# Reading a Binder Interface on a VOC Domain-Containing Protein

The target is a bacterial VOC domain-containing protein.

Target sequence: MKVQPFHLAIPVYDLKSCRKFYGETLGCGEGRSSDHWVDFNFFGHQLVIHYKPKEEIASEHSNPVDGKAVPVPHFGVVLEWEVFQEFAKLLESKNINFIIEPYIRFEGQVGEQATMFFKDPCGNALEFKSFKNMDQLFAS

Starting binder: RITPSEAIKLLRENGFRLKSIRRNDEPDRRGLYLYYQRDDRYLAFFLSDDGEYEIRPAEEEDLFR

The two are predicted to dock like this:
């Protein structure tokens, strides 16, 4: 028996702008929707953007990672190496405002990986990453 | 036959640029569509979850679905 895809709900105070961001900018297919929420197929996982007044949305925290301030929480997927590189170029062409521009960590070493961070219009942080060798995803 | 990574590199080297990416979850065709364009030529690169791939002609309308 196989575990089904991941499910995540995130708060947005501007449903229209985030609907455009996930649906058009990121290319996520829409599922069901209402006046207050929209489901997306987020790279094979279910993402729900759910309306919440801005004053009710929690502040973010950050932790230092490789000398950079990384937002917590953040979400995203791990992509194949060349797909990551292509997606990064696509996002650059769409004038995405990166928190952390695409870069390579541990270059030339075991665990070599690429990562990038950006925000949706409501401040939710996304991370996309890739491993040069995908066998390293769950390595211990 | 060349790997998916090599095929993507060849598309890029031949002037094709990724214009949209879309997940497909139909039961017999799970994977990612990468839609490419060079001038007035359009291609769909399908990377299945099983690691297989397919390249086929596409139309401009396919980039925006």
């Amino acid at each position: 028996m196989k575990v089904q895809p991941f499910h995540l709900a995130i708060p947005v105070y501007d449903l229209k702008s985030c609907r455009k961001f996930y649906g058009e900018t990121l290319g996520c297919g829409e599922g069901r929707s209402s006046d207050h929420w929209v489901d997306f197929n987020f790279f094979g996982h279910q993402l729900v953007i759910h309306y919440k007044p801005k004053e009710e949305i929690a502040s973010e925290h950050s932790n230092p990672v490789d000398g950079k301030a990384v937002p917590v929480p953040h979400f995203g997927v791990v992509l194949e190496w060349e797909v990551f590189q292509e997606f990064a170029k696509l996002l650059e062409s769409k004038n995405i405002n990166f928190i952390i521009e695409p870069y390579i960590r541990f270059e030339g070493q075991v665990g070599e990986q690429a990562t990038m961070f950006f925000k949706d219009p409501c401040g939710n942080a996304l991370e996309f990453k890739s491993f040069k060798n995908m066998d390293q995803l769950f390595a211990s | 036959r060349i790997t998916p990574s090599e095929a993507i590199k060849l598309l890029r080297e031949n002037g094709f640029r990724l214009k949209s990416i879309r997940r497909n979850d139909e039961p017999d065709r799970r994977g990612l569509y990468l839609y490419y364009q060079r001038d007035d030529r359009y291609l769909a690169f399908f990377l299945s979850d099983d690691g297989e791939y397919e390249i086929r002609p596409a139309e401009e309308e396919d980039l925006f679905r």

Every structure and effect below is computed, the effects from scores of the modelled interface; none is measured by experiment.

## The first helix, the first strand and the far end

What happens if the starting binder takes Ile2Leu, Ile8Arg and Leu47Val together? Ile2, in a loop, has no steady contact with the target. Ile8, in helix 1, packs against the target's Glu82 and Glu86, and Leu47, in strand 3, lightly touches its Glu80 and Val83.

The trio is computed to be strongly unfavorable, so the starting binder remains the running best. The model finds no trustworthy placement for the changed binder, so there are no new contacts to read. Arg8 carries a charge opposite to that of the two glutamates, yet this evidently does not rescue the set, and the cause cannot be pinned to one replacement.

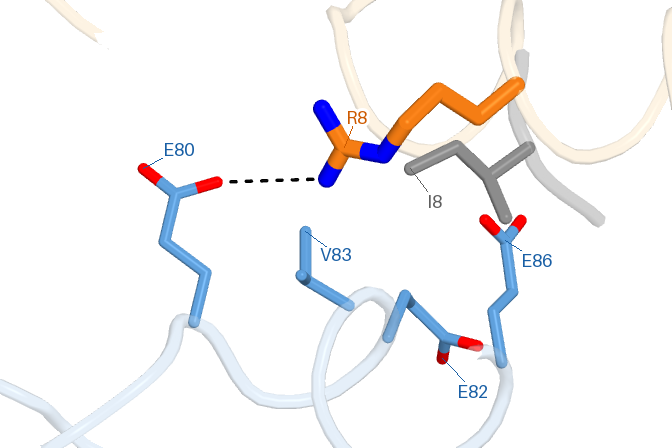
Close-up of Ile8Arg, with the old side chain in gray, the new one in orange and the target's Glu80, Glu82, Val83 and Glu86 in blue. Each close-up shows one of several predicted models, with close polar atoms joined by dashes; the text counts only contacts that most of the models share.

Now take Ser20Ile alone, in strand 1. Ser20 just grazes the target's Leu90. Does a larger, greasier side chain help here?

Predicted affinity is higher, and Ile20 is carried forward. It now packs against the target's Gly27. The likely reason is size: isoleucine offers more nonpolar surface than serine.

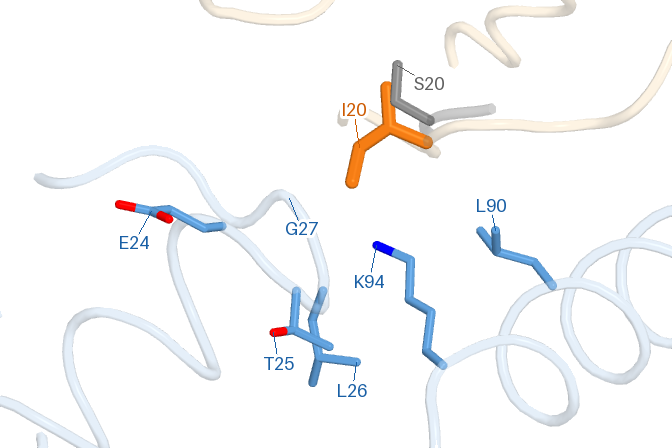
Close-up of Ser20Ile, with the target's Glu24, Thr25, Leu26, Gly27, Leu90 and Lys94.

Phe64, in helix 2 near the binder's end, has no steady contact with the target. What should Phe64His do?

Predicted affinity is essentially unchanged, and Phe64 stays. His64 has no steady contact either, so the swap probably leaves the interface with little to gain or lose.

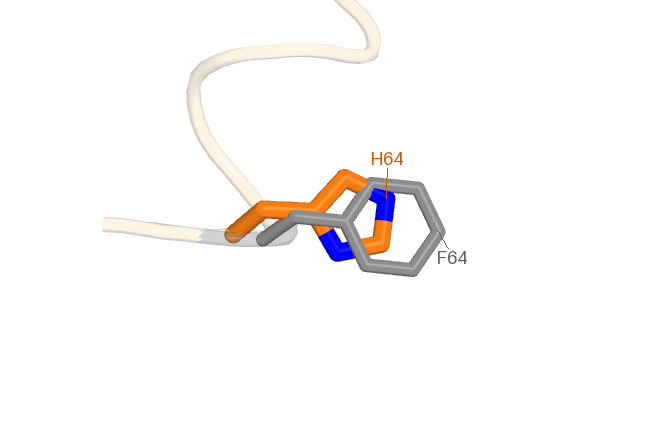
Close-up of Phe64His, with no target residue close enough to be drawn.

## Around the target's Glu86 and Lys89

The next step combines Arg12Trp, Leu18Tyr and Lys19Met. In helix 1, Arg12 forms a salt bridge with the target's Glu86 and packs on its Lys89, despite their like charges. In strand 1, Leu18 packs on the target's Glu86 and Leu90, while Lys19 brushes Leu90 and Lys94. Can larger aromatic side chains take over?

The combination is predicted to weaken binding by a large margin, and it is set aside. No reliable pose emerges. Tryptophan has no charge with which to keep the salt bridge to Glu86, which may be part of the cost, though the three changes are not separated.

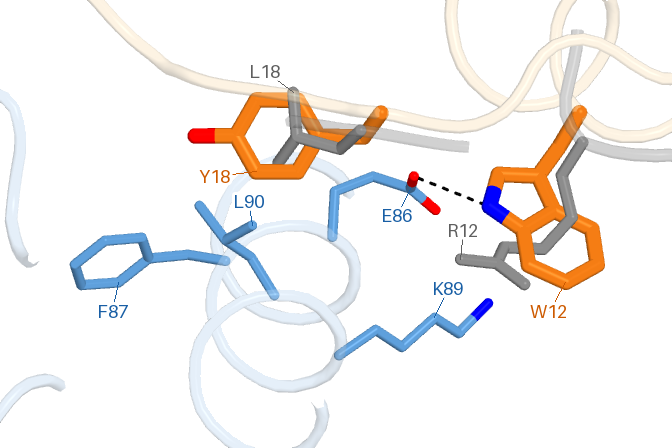
Close-up of Leu18Tyr and Arg12Trp, with the target's Glu86, Phe87, Lys89 and Leu90.

Suppose polar side chains go in instead: Arg12Gln and Leu18Thr, along with Leu32Tyr. The first two replace the salt bridge and packing just described. Leu32, in strand 2, only skims the target's Phe43 and Val83.

Again the set is computed to be highly unfavorable, and the running best stands. This time the new contacts can be read. Gln12 hydrogen-bonds to the target's Glu86 and Lys89, Thr18 hydrogen-bonds to Glu86, and Tyr32 packs on Leu79 and Val83. Elsewhere, the binder's Lys9 loses its packing on Glu82 and Arg23 its packing on Asn41. One inference is that neutral hydrogen bonds do not make up for the lost salt bridge and nonpolar packing.

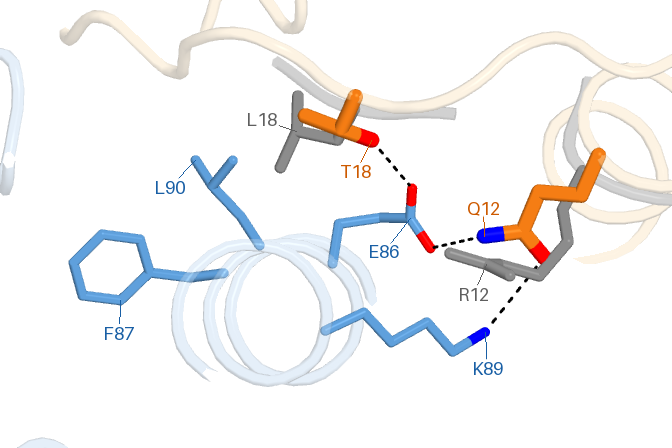
Close-up of Arg12Gln and Leu18Thr, with the target's Glu86, Phe87, Lys89 and Leu90.

## The start of helix 1 and the target's Glu82

At the start of helix 1, Pro4 has no steady target contact and Ser5 packs on the target's Glu82. What do Pro4Ser and Ser5Arg do together?

They are predicted to strengthen binding, and both join the running best. Ser4 still touches nothing steadily. Arg5 forms a salt bridge with the target's Glu80, packs on Trp81 and Glu82, and hydrogen-bonds through its side chain to the backbone of Lys132. The binder's Lys9 also forms a salt bridge with Glu82. A long, positive side chain plausibly suits this acidic patch, although Pro4Ser is not tested apart from it.

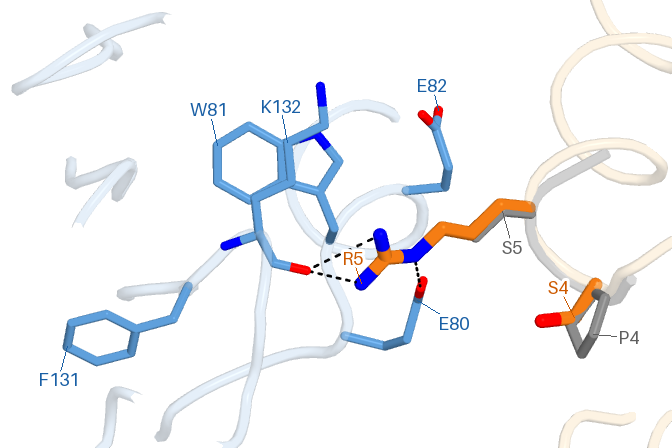
Close-up of Ser5Arg and Pro4Ser, with the target's Glu80, Trp81, Glu82, Phe131 and Lys132.

Consider Lys9Tyr with Tyr36Asn. Lys9, one helix turn on from Arg5, packs on the target's Glu82 and forms a salt bridge with it. Tyr36, in strand 2, packs on Glu86 and hydrogen-bonds to it. Can the pair be exchanged?

Predicted affinity is far lower, so both original residues stay. The model no longer settles on a dependable pose. Tyr9 is neutral and cannot keep the salt bridge to Glu82, a probable contributor, but the share of each replacement is unknown.

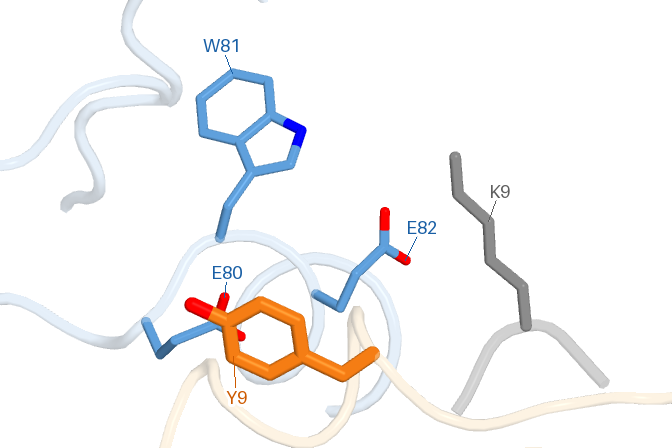
Close-up of Lys9Tyr, with the variant laid onto the earlier design's pose beside the target's Glu80, Trp81 and Glu82.

## The second strand and the target's Asn41 loop

Leu34, in strand 2, makes only slight contact with the target's Val83. Does Leu34Pro matter, then?

It is predicted to weaken binding greatly, and Leu34 is kept. No convincing pose remains. Because this replacement stands alone, the loss belongs to it. Proline's rigid ring fits poorly within a strand, so the damage may be to the binder's shape more than to a contact.

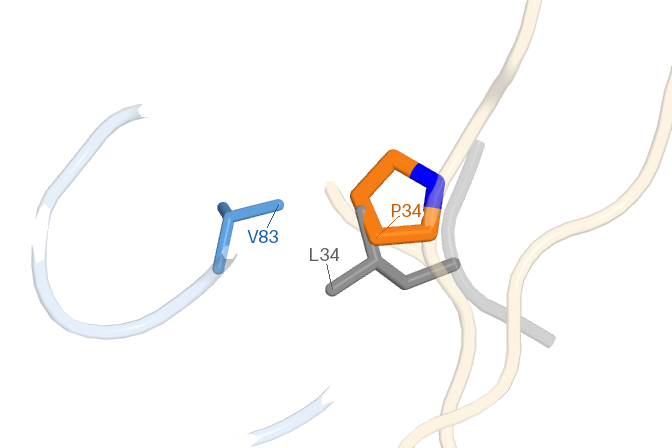
Close-up of Leu34Pro, with the variant laid onto the earlier design's pose beside the target's Val83.

What of Lys19Gln, Arg23Tyr and Glu59Thr? Lys19 brushes the target's Leu90 and Lys94. Arg23, in strand 1, packs on Asn41, Phe43 and Gly44. Glu59, in a loop, has no steady target contact.

The set comes out computed as neutral, neither favorable nor unfavorable, and is not carried forward. Tyr23 keeps the same three packing partners and adds a hydrogen bond from its own backbone to the target's Asn41. The binder's Asp25 loses its hydrogen bond to Asn41, while Leu34 now packs on Val83. These gains and losses may roughly cancel.

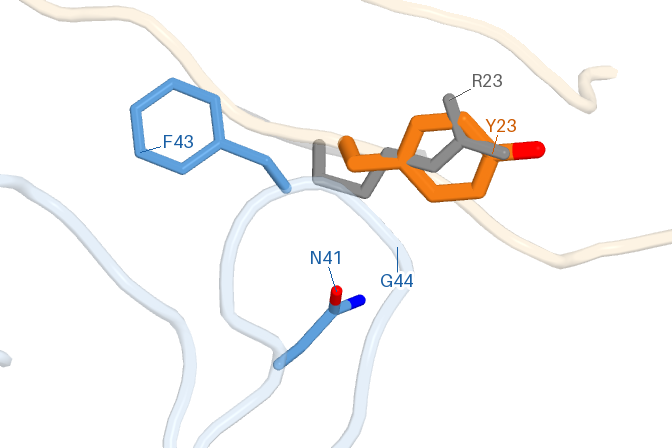
Close-up of Arg23Tyr, with the target's Asn41, Phe43 and Gly44.

## Across helix 1 and the first two strands

Arg12Gln returns, now with Leu18Arg and Ile20Asp. Arg12 bridges to the target's Glu86, Leu18 packs on Glu86 and Leu90, and Ile20 packs on Gly27. How does this more polar trio fare?

It is computed to be strongly unfavorable, and the running best is unchanged. No firm pose is found. Two nonpolar side chains give way to charged ones, which plausibly costs packing, but the effects cannot be told apart.

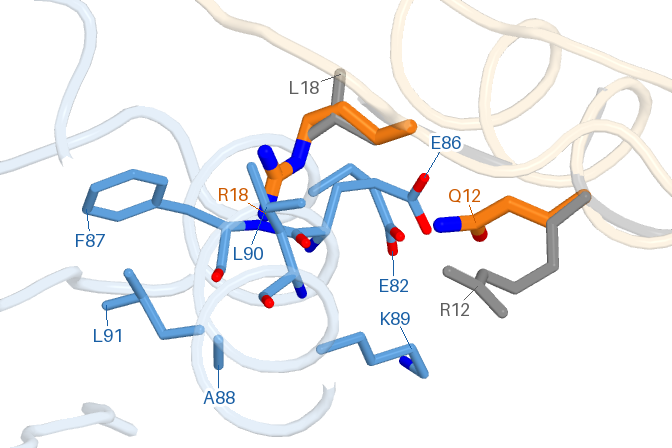
Close-up of Leu18Arg and Arg12Gln, with the variant laid onto the earlier design's pose beside the target's Glu82, Glu86, Phe87, Ala88, Lys89, Leu90 and Leu91.

Next come Arg5Thr, Ile8Met and Leu32Tyr. Arg5 holds its contacts with the target's Glu80, Trp81, Glu82 and Lys132. Ile8 packs on Glu82 and Glu86, and Leu32 lightly touches Phe43, Leu79 and Val83. Are these milder changes tolerated?

Predicted affinity drops sharply, and none is kept. The pose cannot be trusted. Thr5 is short and uncharged, so losing the salt bridge to Glu80 may contribute.

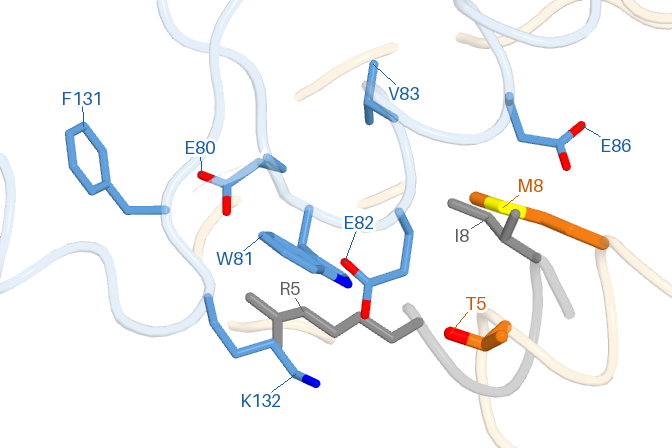
Close-up of Arg5Thr and Ile8Met, with the target's Glu80, Trp81, Glu82, Val83, Glu86, Phe131 and Lys132.

And Arg5Ser, Glu6Gln and Ile20Ala? Arg5 has the contacts just listed, Glu6 has none that is steady, and Ile20 packs on the target's Gly27.

This step is predicted to weaken binding, though not drastically, and the running best stays. Ser5 packs only on Glu82, Gln6 still has no steady contact, and Ala20 merely grazes Leu90. Smaller side chains at positions 5 and 20 probably reach less of the target.

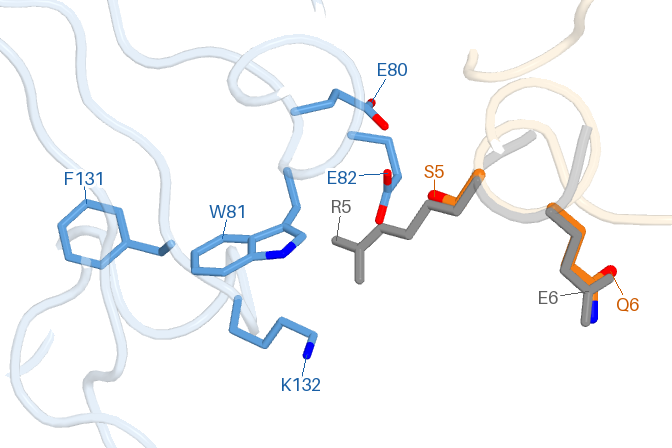
Close-up of Arg5Ser and Glu6Gln, with the target's Glu80, Trp81, Glu82, Phe131 and Lys132.

What if Arg12Phe, Arg22Asn and Leu34Arg arrive together? Arg12 has its salt bridge to the target's Glu86, Arg22 in strand 1 skims Gly27, and Leu34 lightly touches Val83.

The trio is computed to be very unfavorable and goes no further. No credible pose appears. Phe12 cannot form the salt bridge to Glu86, one likely cost among three untangled changes.

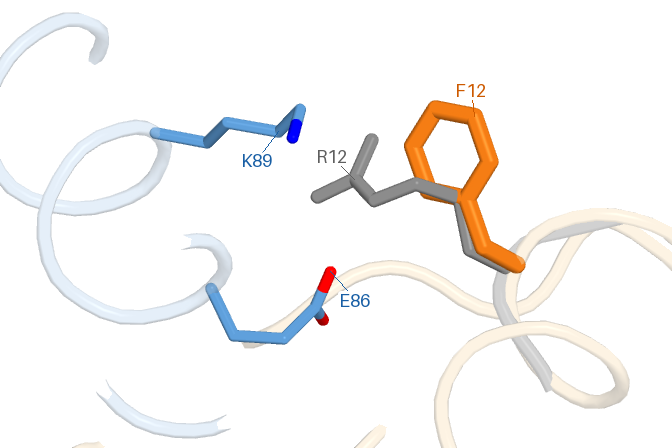
Close-up of Arg12Phe, with the variant laid onto the earlier design's pose beside the target's Glu86 and Lys89.

## The target's Gly27 edge and Trp81 patch

Two neighbors in strand 1 change next: Arg22Val and Arg23Ile. Arg22 skims the target's Gly27, and Arg23 packs on Asn41, Phe43 and Gly44. Will nonpolar side chains serve as well?

Predicted affinity is much lower, and both arginines stay. Ile23 retains all three packing partners, while Val22 has no steady contact. Losing so light a touch does not explain so large a drop.

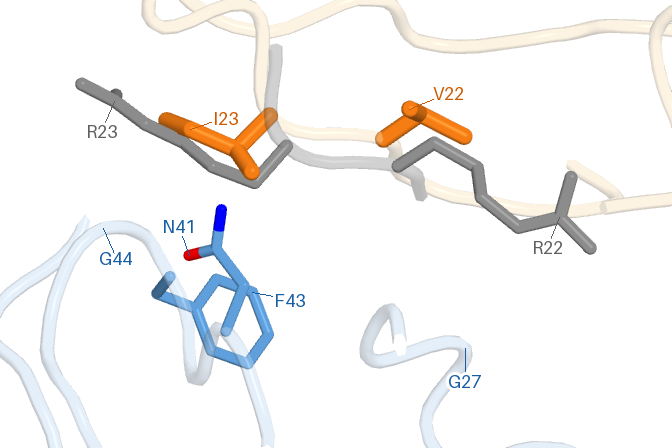
Close-up of Arg23Ile and Arg22Val, with the target's Gly27, Asn41, Phe43 and Gly44.

How do Glu13Ala, Lys19Gln and Asp39Gly behave as a set? Glu13, in helix 1, and Asp39, in a loop, have no steady target contact. Lys19 brushes the target's Leu90 and Lys94.

The set is computed to be favorable, and all three replacements are carried forward. Ala13 and Gly39 still touch nothing steadily, and Gln19 grazes only Leu90. Elsewhere, the side chain of the binder's Arg22 now hydrogen-bonds to the backbone of Gly27, and Leu34 packs on Val83. These added contacts may help, but nothing shows which replacement brings them about.

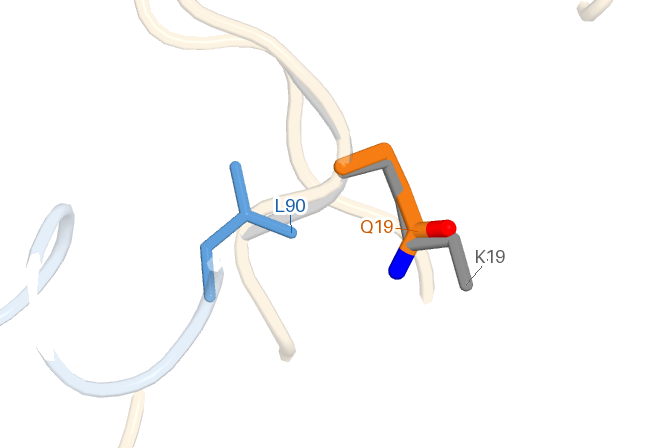
Close-up of Lys19Gln, with the target's Leu90.

Finally, do Arg5His and Arg22Val improve on that? Arg5 reaches the target's Glu80, Trp81, Glu82 and Lys132, and Arg22 hydrogen-bonds to the backbone of Gly27.

The pair is predicted to weaken binding, and neither is kept. His5 packs only on Glu82, and Val22 just skims Gly27. Valine's nonpolar side chain cannot make the hydrogen bond, a plausible part of the loss.

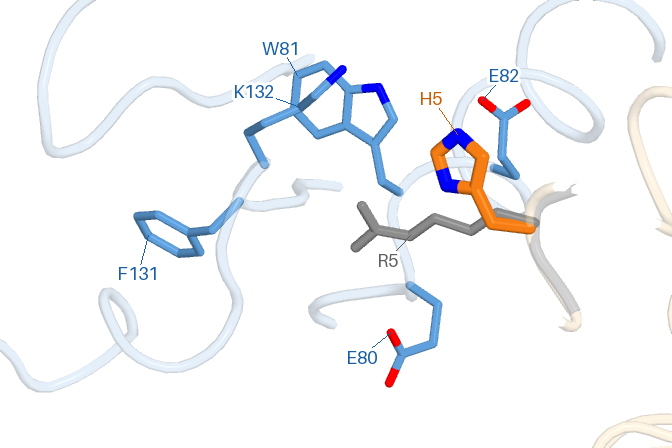
Close-up of Arg5His, with the target's Glu80, Trp81, Glu82, Phe131 and Lys132.

## The whole interface

The overall best is the design that gained Glu13Ala, Lys19Gln and Asp39Gly, on top of Ser20Ile, Pro4Ser and Ser5Arg. Its predicted affinity is far higher than the starting binder's, and its modelled pose is confident.

Final binder: RITSREAIKLLRANGFRLQIIRRNDEPDRRGLYLYYQRGDRYLAFFLSDDGEYEIRPAEEEDLFR

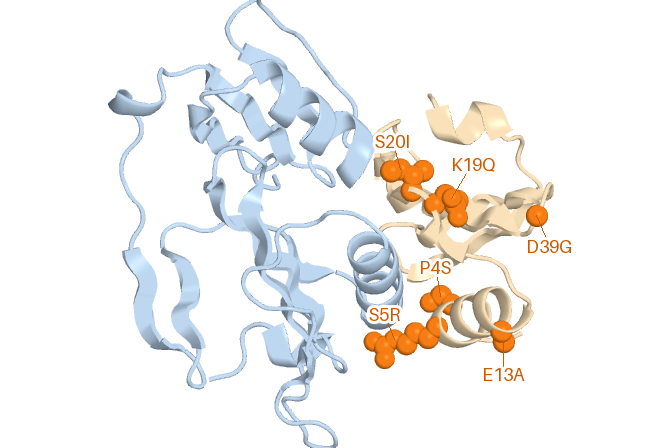
The whole final complex, with the target in pale blue, the binder in pale orange and the side chains that differ from the start as orange spheres.

## What this target wants from a binder

The predictions favor positive side chains in helix 1 facing the target's acidic Glu80, Glu82 and Glu86. Arginine is favored at position 5 over serine, threonine and histidine, and at position 12 over tryptophan, glutamine and phenylalanine. Lysine is favored at position 9 over tyrosine. All of these comparisons come from combined replacements, so the individual effects stay uncertain.

Between and beside those charges, the predictions favor nonpolar side chains: isoleucine at 8 and leucine at 18, again judged only in combinations. The evidence is cleaner at position 20, where isoleucine alone improves on serine, and at position 34, where proline alone is very costly. Arginine at 22 is favored over valine and asparagine, always in company. Position 23 seems to accept tyrosine, while isoleucine there appears only in a poor pair. Tyr36 touches Glu86 in the final model, but is tested only alongside Lys9.

What to avoid, then, is proline in strand 2, and probably trading the helix 1 charges for neutral side chains or the nonpolar contacts for polar ones. Positions without steady target contact, such as 64, look freer to vary.